# Designing a minibinder against a Paenibacillaceae immunity protein

This site on the Immunity protein 30 domain-containing protein from Paenibacillaceae mixes acidic side chains with aromatic and aliphatic ones. A binder has to cover nonpolar surface without stripping water from charged groups that it cannot pair. The starting design is a helical minibinder of 90 residues. All structures and binding outcomes here are computed, and none has been measured.

Target sequence: MLRNDRDTIVEVLKYLCDGLSPFQKMDSVEDFIKMHTDVYDTFGDDSFDILIDILLHPPELGRIDPNDFEYELQEALSAVGRRNPRYALDTIEDLLGIKSIRLVLINVIGGLKNENGLFLLESLLQPSAESDLLAEDELIGVACAVDEIRGEKAVELLAKMKIRYRNHSSDLLEYIEDGLNGY

Starting binder: MDDLYEFARAFASSDGSSDRDFELFRRVLRMSGLSREERREIIREVAVRLAEKWIERRGLDLRDEALLQERVDHYAKKLSDPSDEDEERD

Folding the sequences together gives this model.
């Protein structure tokens, strides 16, 4: 049955990150992708809120690389969030002020692959206070998320970013150019 | 091993490739159990294919060695795990 229990979901995410995981013995890339997809499909309808709680209150990770856990959490949020993108975007909007998780949330908005996410991403580029300005890695995250959503409005937003950030780092500009020109 | 080339070829063939696809590739390659040298060899071969495809798709000249090398370096960087790059300094 579907998982809606925080401790179970945390253990599953840790299992996906753990170097002792059976997918480290996989025979193919397809098996790896299918295993992850099959796992996220077991998360129940309440799990989006649970995954958000895990993001806000990270568990003890032991030997697990925090970056691996963050990746799995990000991808799980995206997969579960796609089941109800409006709810996911509404929930994320209320949390974007929390700097410690903002990059993950930006990446989740991209992973929802929903055009309404573009309005939220664009609003991040126009903060009301200097303290809300995005760091470079967050700007790169926005460019990548916009590109992942696709569409005419996504292209228009990337074009605006190219002009606005023309004097920023070469890394940011490369990500914007990759989105505009194609990978 | 052939699955990695097919996965990378799907990148190059699809108009939908994104940074998330490169991130997945890096993670899959790290999980493959291949040595760092084997990963570098695969990354090089894939980067060449992606670079050639990028140039052809835009009607540019594959004989432009400087352009080809720049595109190969670009894709090799995207396909590489940052930790592998850090070890080159040691």
């Amino acid at each position: 049955m579907l998982r809606n229990d925080r401790d179970t979901i945390v253990e599953v995410l840790k299992y996906l990150c753990d170097g002792l995981s059976p997918f480290q013995k996989m025979d193919s890339v397809e098996d790896f992708i299918k295993m992850h997809t099959d796992v996220y499909d077991t998360f129940g309808d309440d799990s989006f809120d649970i995954l958000i709680d895990i993001l806000l209150h990270p568990p003890e990770l032991g030997r697990i690389d925090p970056n691996d856990f963050e990746y799995e959490l990000q991808e799980a949020l995206s997969a579960v969030g796609r089941r109800n993108p409006r709810y996911a975007l509404d929930t994320i909007e209320d949390l974007l002020g929390i700097k410690s998780i903002r990059l993950v949330l930006i990446n989740v908005i991209g992973g929802l692959k929903n055009e309404n996410g573009l309005f939220l991403l664009e609003s991040l580029l126009q903060p009301s206070a200097e303290s809300d300005l995005l760091a470079e890695d967050e700007l790169i995250g926005v460019a990548c998320a916009v590109d992942e959503i696709r569409g005419e409005k996504a292209v228009e937003l990337l074009a605006k970013m190219k002009i606005r950030y023309r004097n920023h780092s070469s890394d940011l500009l490369e990500y914007i150019e990759d989105g505009l020109n194609g990978y | 091993m052939d699955d990695l080339y097919e996965f990378a070829r799907a990148f190059a063939s699809s108009d939908g490739s994104s940074d998330r696809d490169f991130e997945l590739f890096r993670r899959v390659l790290r999980m493959s159990g291949l040595s760092r040298e084997e990963r570098r060899e695969i990354i090089r071969e894939v980067a060449v294919r992606l670079a050639e495809k990028w140039i052809e798709r835009r009607g540019l000249d594959l004989r432009d060695e400087a352009l080809l090398q720049e595109r190969v370096d670009h894709y090799a960087k995207k396909l590489s795990d940052p930790s592998d790059e850090d070890e080159e300094r040691d």

Each step makes one or more substitutions in the incumbent, the best binder so far.

## The central loop and flanking helices

Step 1 changes serine 17 to arginine, and the design is predicted to bind better, becoming the incumbent. In this loop, both residues make a backbone hydrogen bond to target Arg150, so the contacts do not explain the gain. Added positive charge may suit the acidic surface.

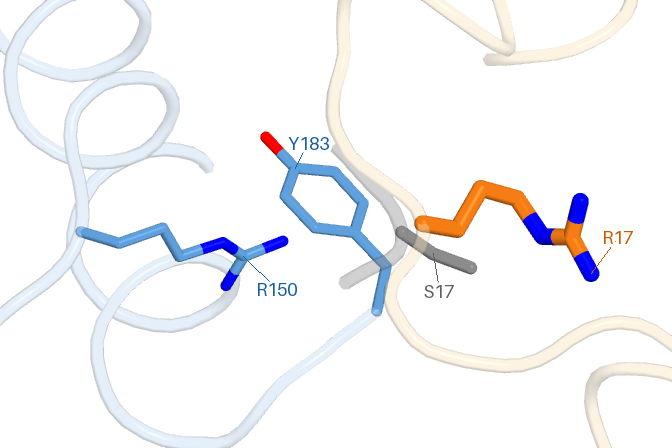
Serine 17 to arginine near target Arg150 and Tyr183, with the old side chain gray, the new one orange and target residues blue. Here and below, any dashes link polar atoms that lie close in one sampled model; the text counts only contacts that most of the models share.

Step 2 combines phenylalanine 7 to glycine, arginine 17 to lysine, glutamate 23 to tyrosine and arginine 27 to lysine. By the model, the result is far less likely to bind, and it is dropped. In the incumbent, Phe7 rests against target Val29 and Ile33, Glu23 meets target Tyr71, and Arg27 forms salt bridges with target Asp68 and Glu72. The variant cannot be placed reliably, and no single substitution can be blamed.

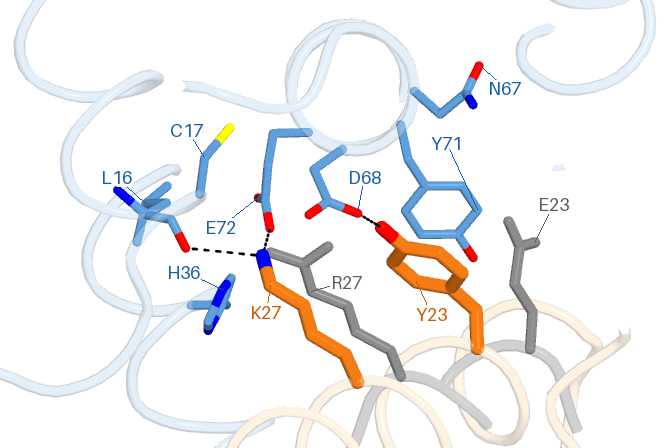
Arginine 27 to lysine and glutamate 23 to tyrosine, near target Asp68, Tyr71 and Glu72.

Step 3, tyrosine 75 to phenylalanine in helix 4, is computed to be strongly unfavorable. Binder Tyr75 lies against target Tyr183, and removing just its hydroxyl leaves no dependable bound arrangement. That packing does not explain so large a loss, since phenylalanine keeps the ring. Tyrosine stays.

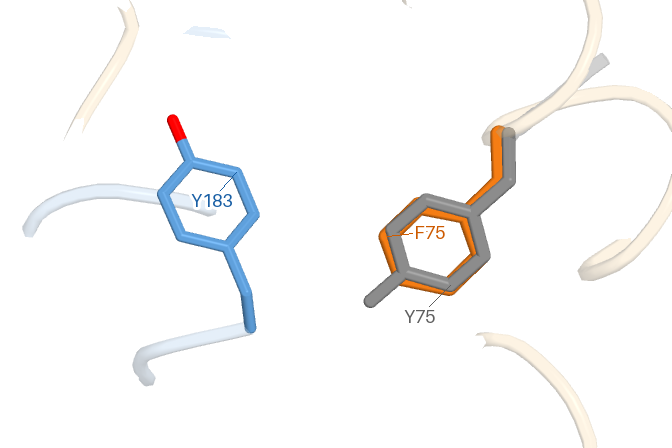
Tyrosine 75 to phenylalanine beside target Tyr183.

With serine 18 to threonine, step 4 is predicted to bind better and takes over as incumbent. This loop residue keeps its hydrogen bond to target Glu148 and now also packs against it, plausibly through the added methyl group. Binder Arg17 gains contact with target Tyr183, while binder Phe7 loses target Ile33.

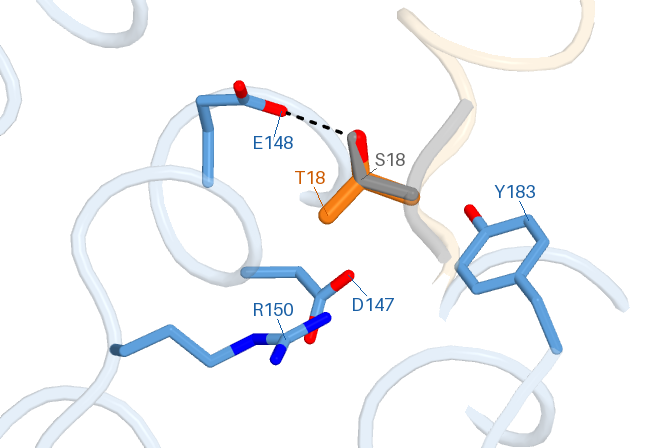
Serine 18 to threonine among target Asp147, Glu148, Arg150 and Tyr183.

Step 5, aspartate 2 to serine, leaves predicted binding about the same and is not kept. Neither residue holds a steady target contact from the N-terminal loop, which may be why removing the charge matters little.

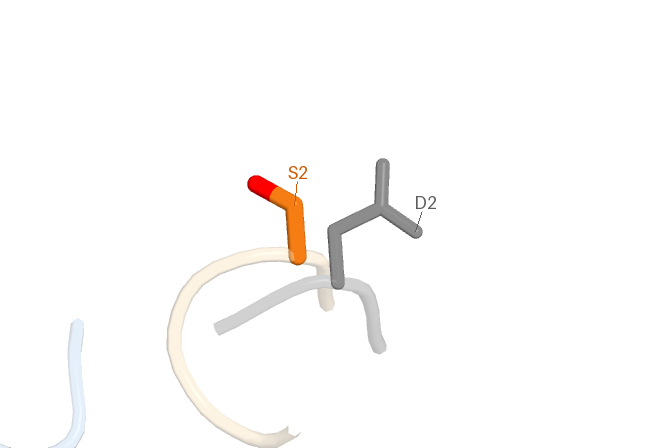
Aspartate 2 to serine, with no target residue close enough to draw.

## Helices 2 and 4 along the acidic surface

Step 6 alters helix 2 with aspartate 19 to proline, glutamate 23 to aspartate and arginine 27 to methionine. It is predicted to bind far worse and is discarded. In the incumbent, Asp19 touches target Cys144 and Tyr183, Glu23 touches target Tyr71, and Arg27 pairs with target acids. The variant has no trustworthy placement in which to separate these effects.

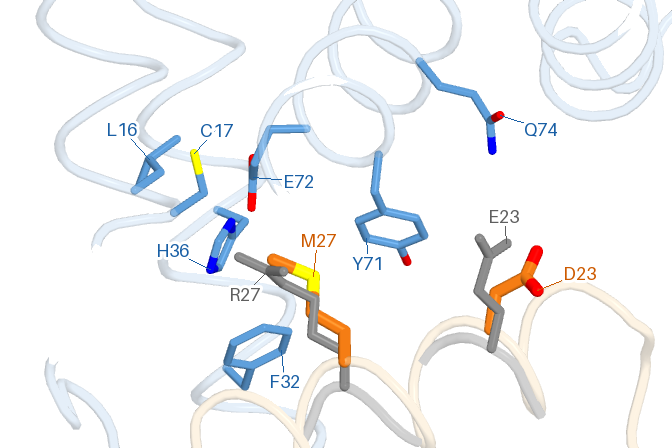
Arginine 27 to methionine and glutamate 23 to aspartate, near target Leu16, Tyr71 and Glu72.

Step 7 makes arginine 27 to methionine alone, which is computed to be strongly unfavorable, so arginine stays. It forms salt bridges with target Asp68 and Glu72, hydrogen bonds to the backbone of target Leu16 and lies along target Tyr71. Methionine could offer packing but cannot replace those polar bonds, and no convincing complex emerges. This substitution could be enough to account for step 6.

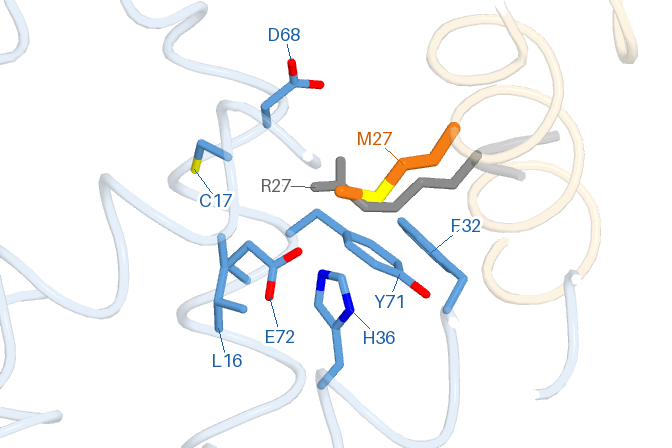
Arginine 27 to methionine amid target Leu16, Asp68, Tyr71 and Glu72.

Step 8 brings together glutamate 23 to methionine, lysine 77 to arginine and lysine 78 to methionine. The model finds it much less likely to bind, and the incumbent stands. Binder Met23 still meets target Tyr71, but positions 77 and 78 lose their respective salt bridges to target Asp171 and Asp178, and Met78 touches target Tyr175 instead of Tyr183. The binder shifts, and its central loop loses its backbone bonds to target Arg150. Lost charge pairing on helix 4 is a plausible cause, though not an isolated one.

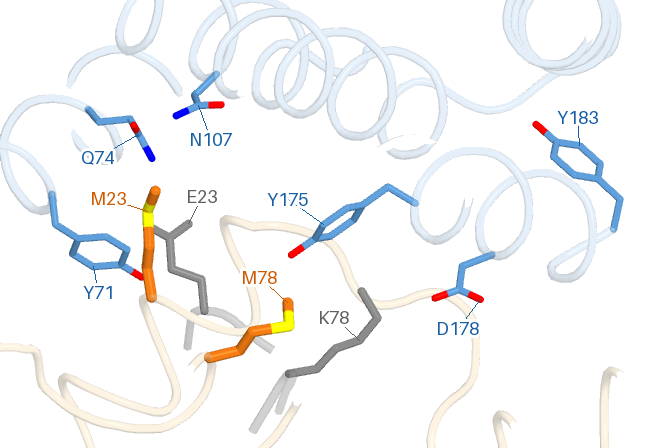
Glutamate 23 to methionine and lysine 78 to methionine, with target Tyr71, Tyr175, Asp178 and Tyr183.

In step 9, phenylalanine 7 to isoleucine, leucine 24 to phenylalanine and lysine 77 to glycine give a design that is predicted to bind worse and is set aside. Binder Ile7 only grazes target Val29, position 24 trades target Ile33 for Phe32, and Gly77 gives up the salt bridge to target Asp171. Poorer packing, lost charge or glycine's tendency to loosen a helix could each contribute.

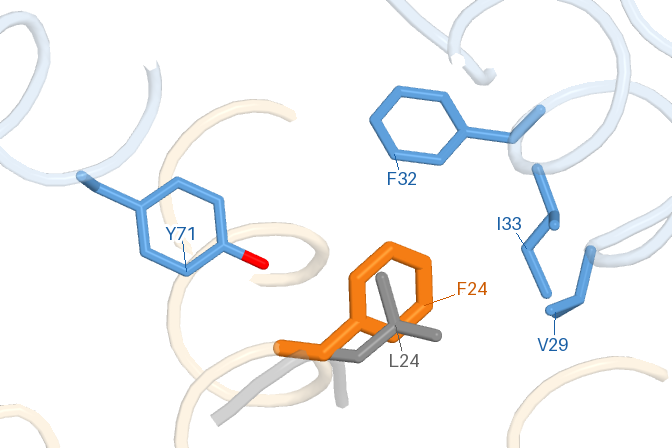
Leucine 24 to phenylalanine near target Val29, Phe32, Ile33 and Tyr71.

## The loops, the nonpolar patch and the acidic rim

Step 10, glycine 16 to proline, is computed to be roughly neutral and is not adopted. Proline holds no steady target contact, the binder shifts, and positions 16 and 17 lose their backbone bonds to target Arg150. A new salt bridge from binder Arg17 to target Asp147 may compensate.

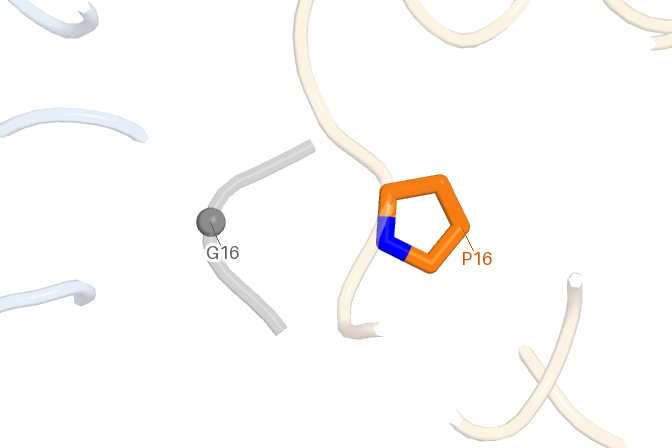
Glycine 16 to proline, with the old binder laid onto the new pose and no target residue close enough to draw.

Step 11 joins methionine 1 to proline, aspartate 2 to serine and methionine 31 to phenylalanine. It is more likely to bind, by the model, and all three carry forward. Positions 1 and 2, previously without steady contacts, now engage: Pro1 sits against target Met26 and Ser28, and Ser2 hydrogen bonds to the backbone of target Asp27. On helix 2, Met31 only brushes target Leu16, Phe23 and Phe32, whereas Phe31 settles against target Gly19, Phe23 and Phe32. A ring may fill this aromatic patch better, but the gain could also come from the N-terminus.

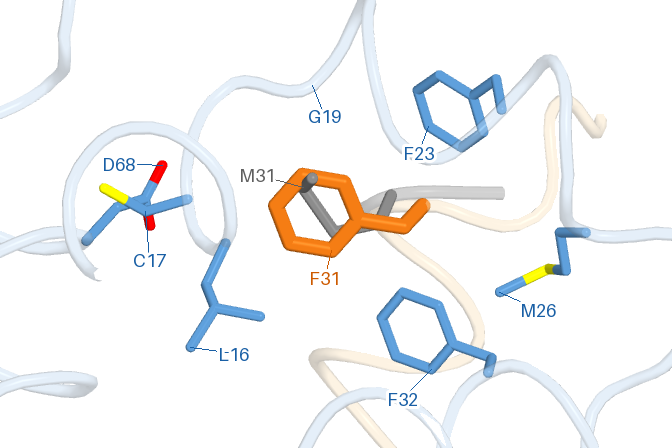
Methionine 31 to phenylalanine near target Leu16, Gly19, Phe23 and Phe32.

Step 12 makes phenylalanine 7 to tryptophan, valine 48 to arginine, lysine 53 to glycine and histidine 74 to arginine. The set is computed to be favorable and gives the new incumbent. Binder Trp7 keeps the contact with target Val29, and positions 48 and 53 on helix 3 have no steady target contact before or after. On helix 4, the hydrogen bond from His74 to target Asp178 gives way to packing and a salt bridge between Arg74 and target Glu174. That charge pair may help, although its share is unknown.

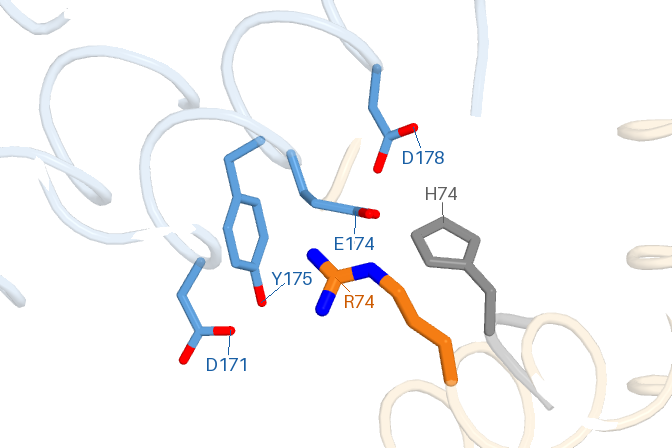
Histidine 74 to arginine beside target Asp171, Glu174, Tyr175 and Asp178.

Step 13 combines aspartate 3 to tyrosine, phenylalanine 22 to methionine, glutamate 23 to valine and phenylalanine 31 to tyrosine. Predicted to bind much worse, it is dropped. Binder Tyr3 lies along target Asp27, Ser28 and Val29 without aspartate's hydrogen bond, and Val23 still meets target Tyr71. Binder Met22 loses target Tyr183, while Tyr31 exchanges packing against target Cys17, Ser21 and Phe32 for a hydrogen bond to target Asp68. Lost ring packing may underlie the decline.

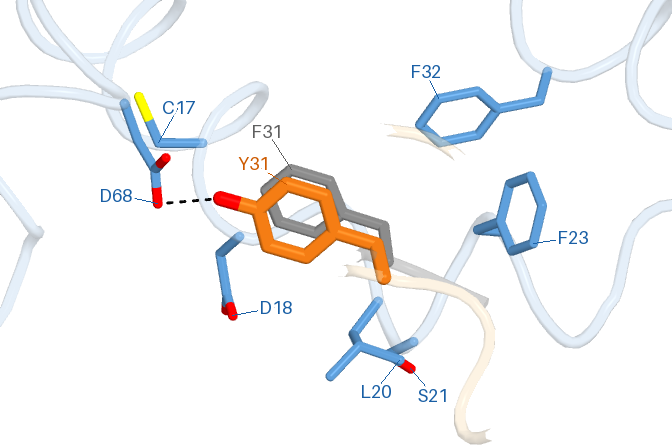
Phenylalanine 31 to tyrosine near target Cys17, Ser21, Phe32 and Asp68.

After step 14, glutamate 23 to lysine, the design is about as likely to bind by the model, and glutamate stays. Lysine removes a like-charge approach to target Glu75, but only skims target Tyr71 and Asn107, where glutamate packs against the tyrosine. Relieved repulsion and weaker packing may cancel.

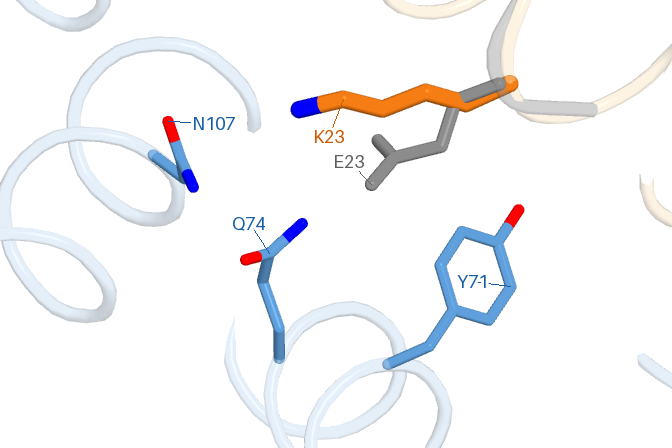
Glutamate 23 to lysine beside target Tyr71, Gln74 and Asn107.

Step 15 applies aspartate 3 to arginine, tryptophan 7 to leucine, phenylalanine 31 to lysine and serine 32 to alanine. The combination is computed to be strongly unfavorable and is not kept. Binder Leu7 and Ala32 retain contact with target Val29 and Phe23, respectively, but Arg3 loses the hydrogen bond to the target Val29 backbone. Binder Lys31 still touches target Phe32 and bonds to the target Leu16 backbone, yet gives up target Cys17 and Ser21. Placing a charge in this largely nonpolar patch may be costly.

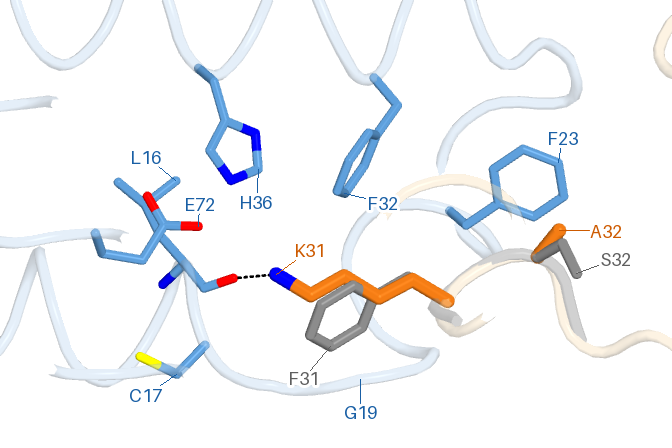
Phenylalanine 31 to lysine and serine 32 to alanine, near target Leu16, Cys17, Phe23 and Phe32.

## The whole interface

The best design is that of step 12, which also carries the substitutions of steps 1, 4 and 11. It is predicted to bind far better than the start, with a confidently modelled interface.

Final binder: PSDLYEWARAFASSDGRTDRDFELFRRVLRFSGLSREERREIIREVARRLAEGWIERRGLDLRDEALLQERVDRYAKKLSDPSDEDEERD

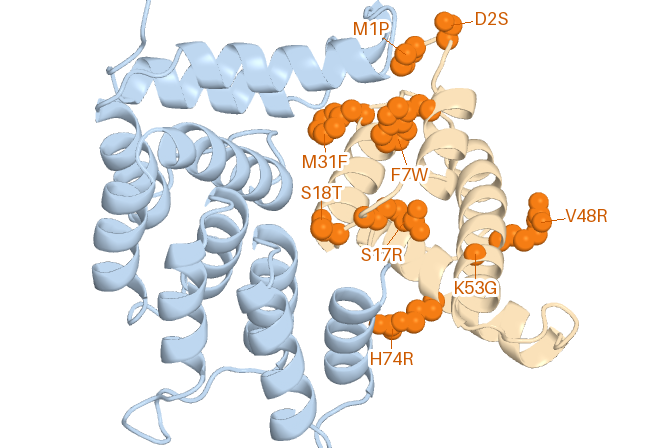
The final complex, with the target pale blue, the binder pale orange and side chains that differ from the start as orange spheres.

The predictions favor long, positive side chains facing the target's acids. Binder Arg27, at target Asp68, has direct support from a single substitution. In the final model, binder Arg20 also pairs with target Glu75, Arg30 with target Asp65 and Asp68, Arg71 and Arg74 with target Glu174, and Lys78 with target Asp178. Positive charge is not favored everywhere: lysine at binder position 23 brings no clear gain.

In the central loop, the predictions prefer Arg17 and Thr18 to serines, next to target Glu148, Arg150 and Tyr183. Binder Phe22 and Tyr75 also meet target Tyr183, and position 75 strongly prefers tyrosine to phenylalanine. At the nonpolar patch, the favored design covers target Phe23, Val29, Phe32 and Ile33 with binder Pro1, Leu4, Trp7, Leu24, Val28 and Phe31.

The clearest changes to avoid, by these predictions, are arginine 27 to methionine and tyrosine 75 to phenylalanine. Removing the salt bridges of helix 4, losing the ring at position 22 and adding a hydroxyl or charge at position 31 also look unfavorable, although that evidence comes only from combined substitutions.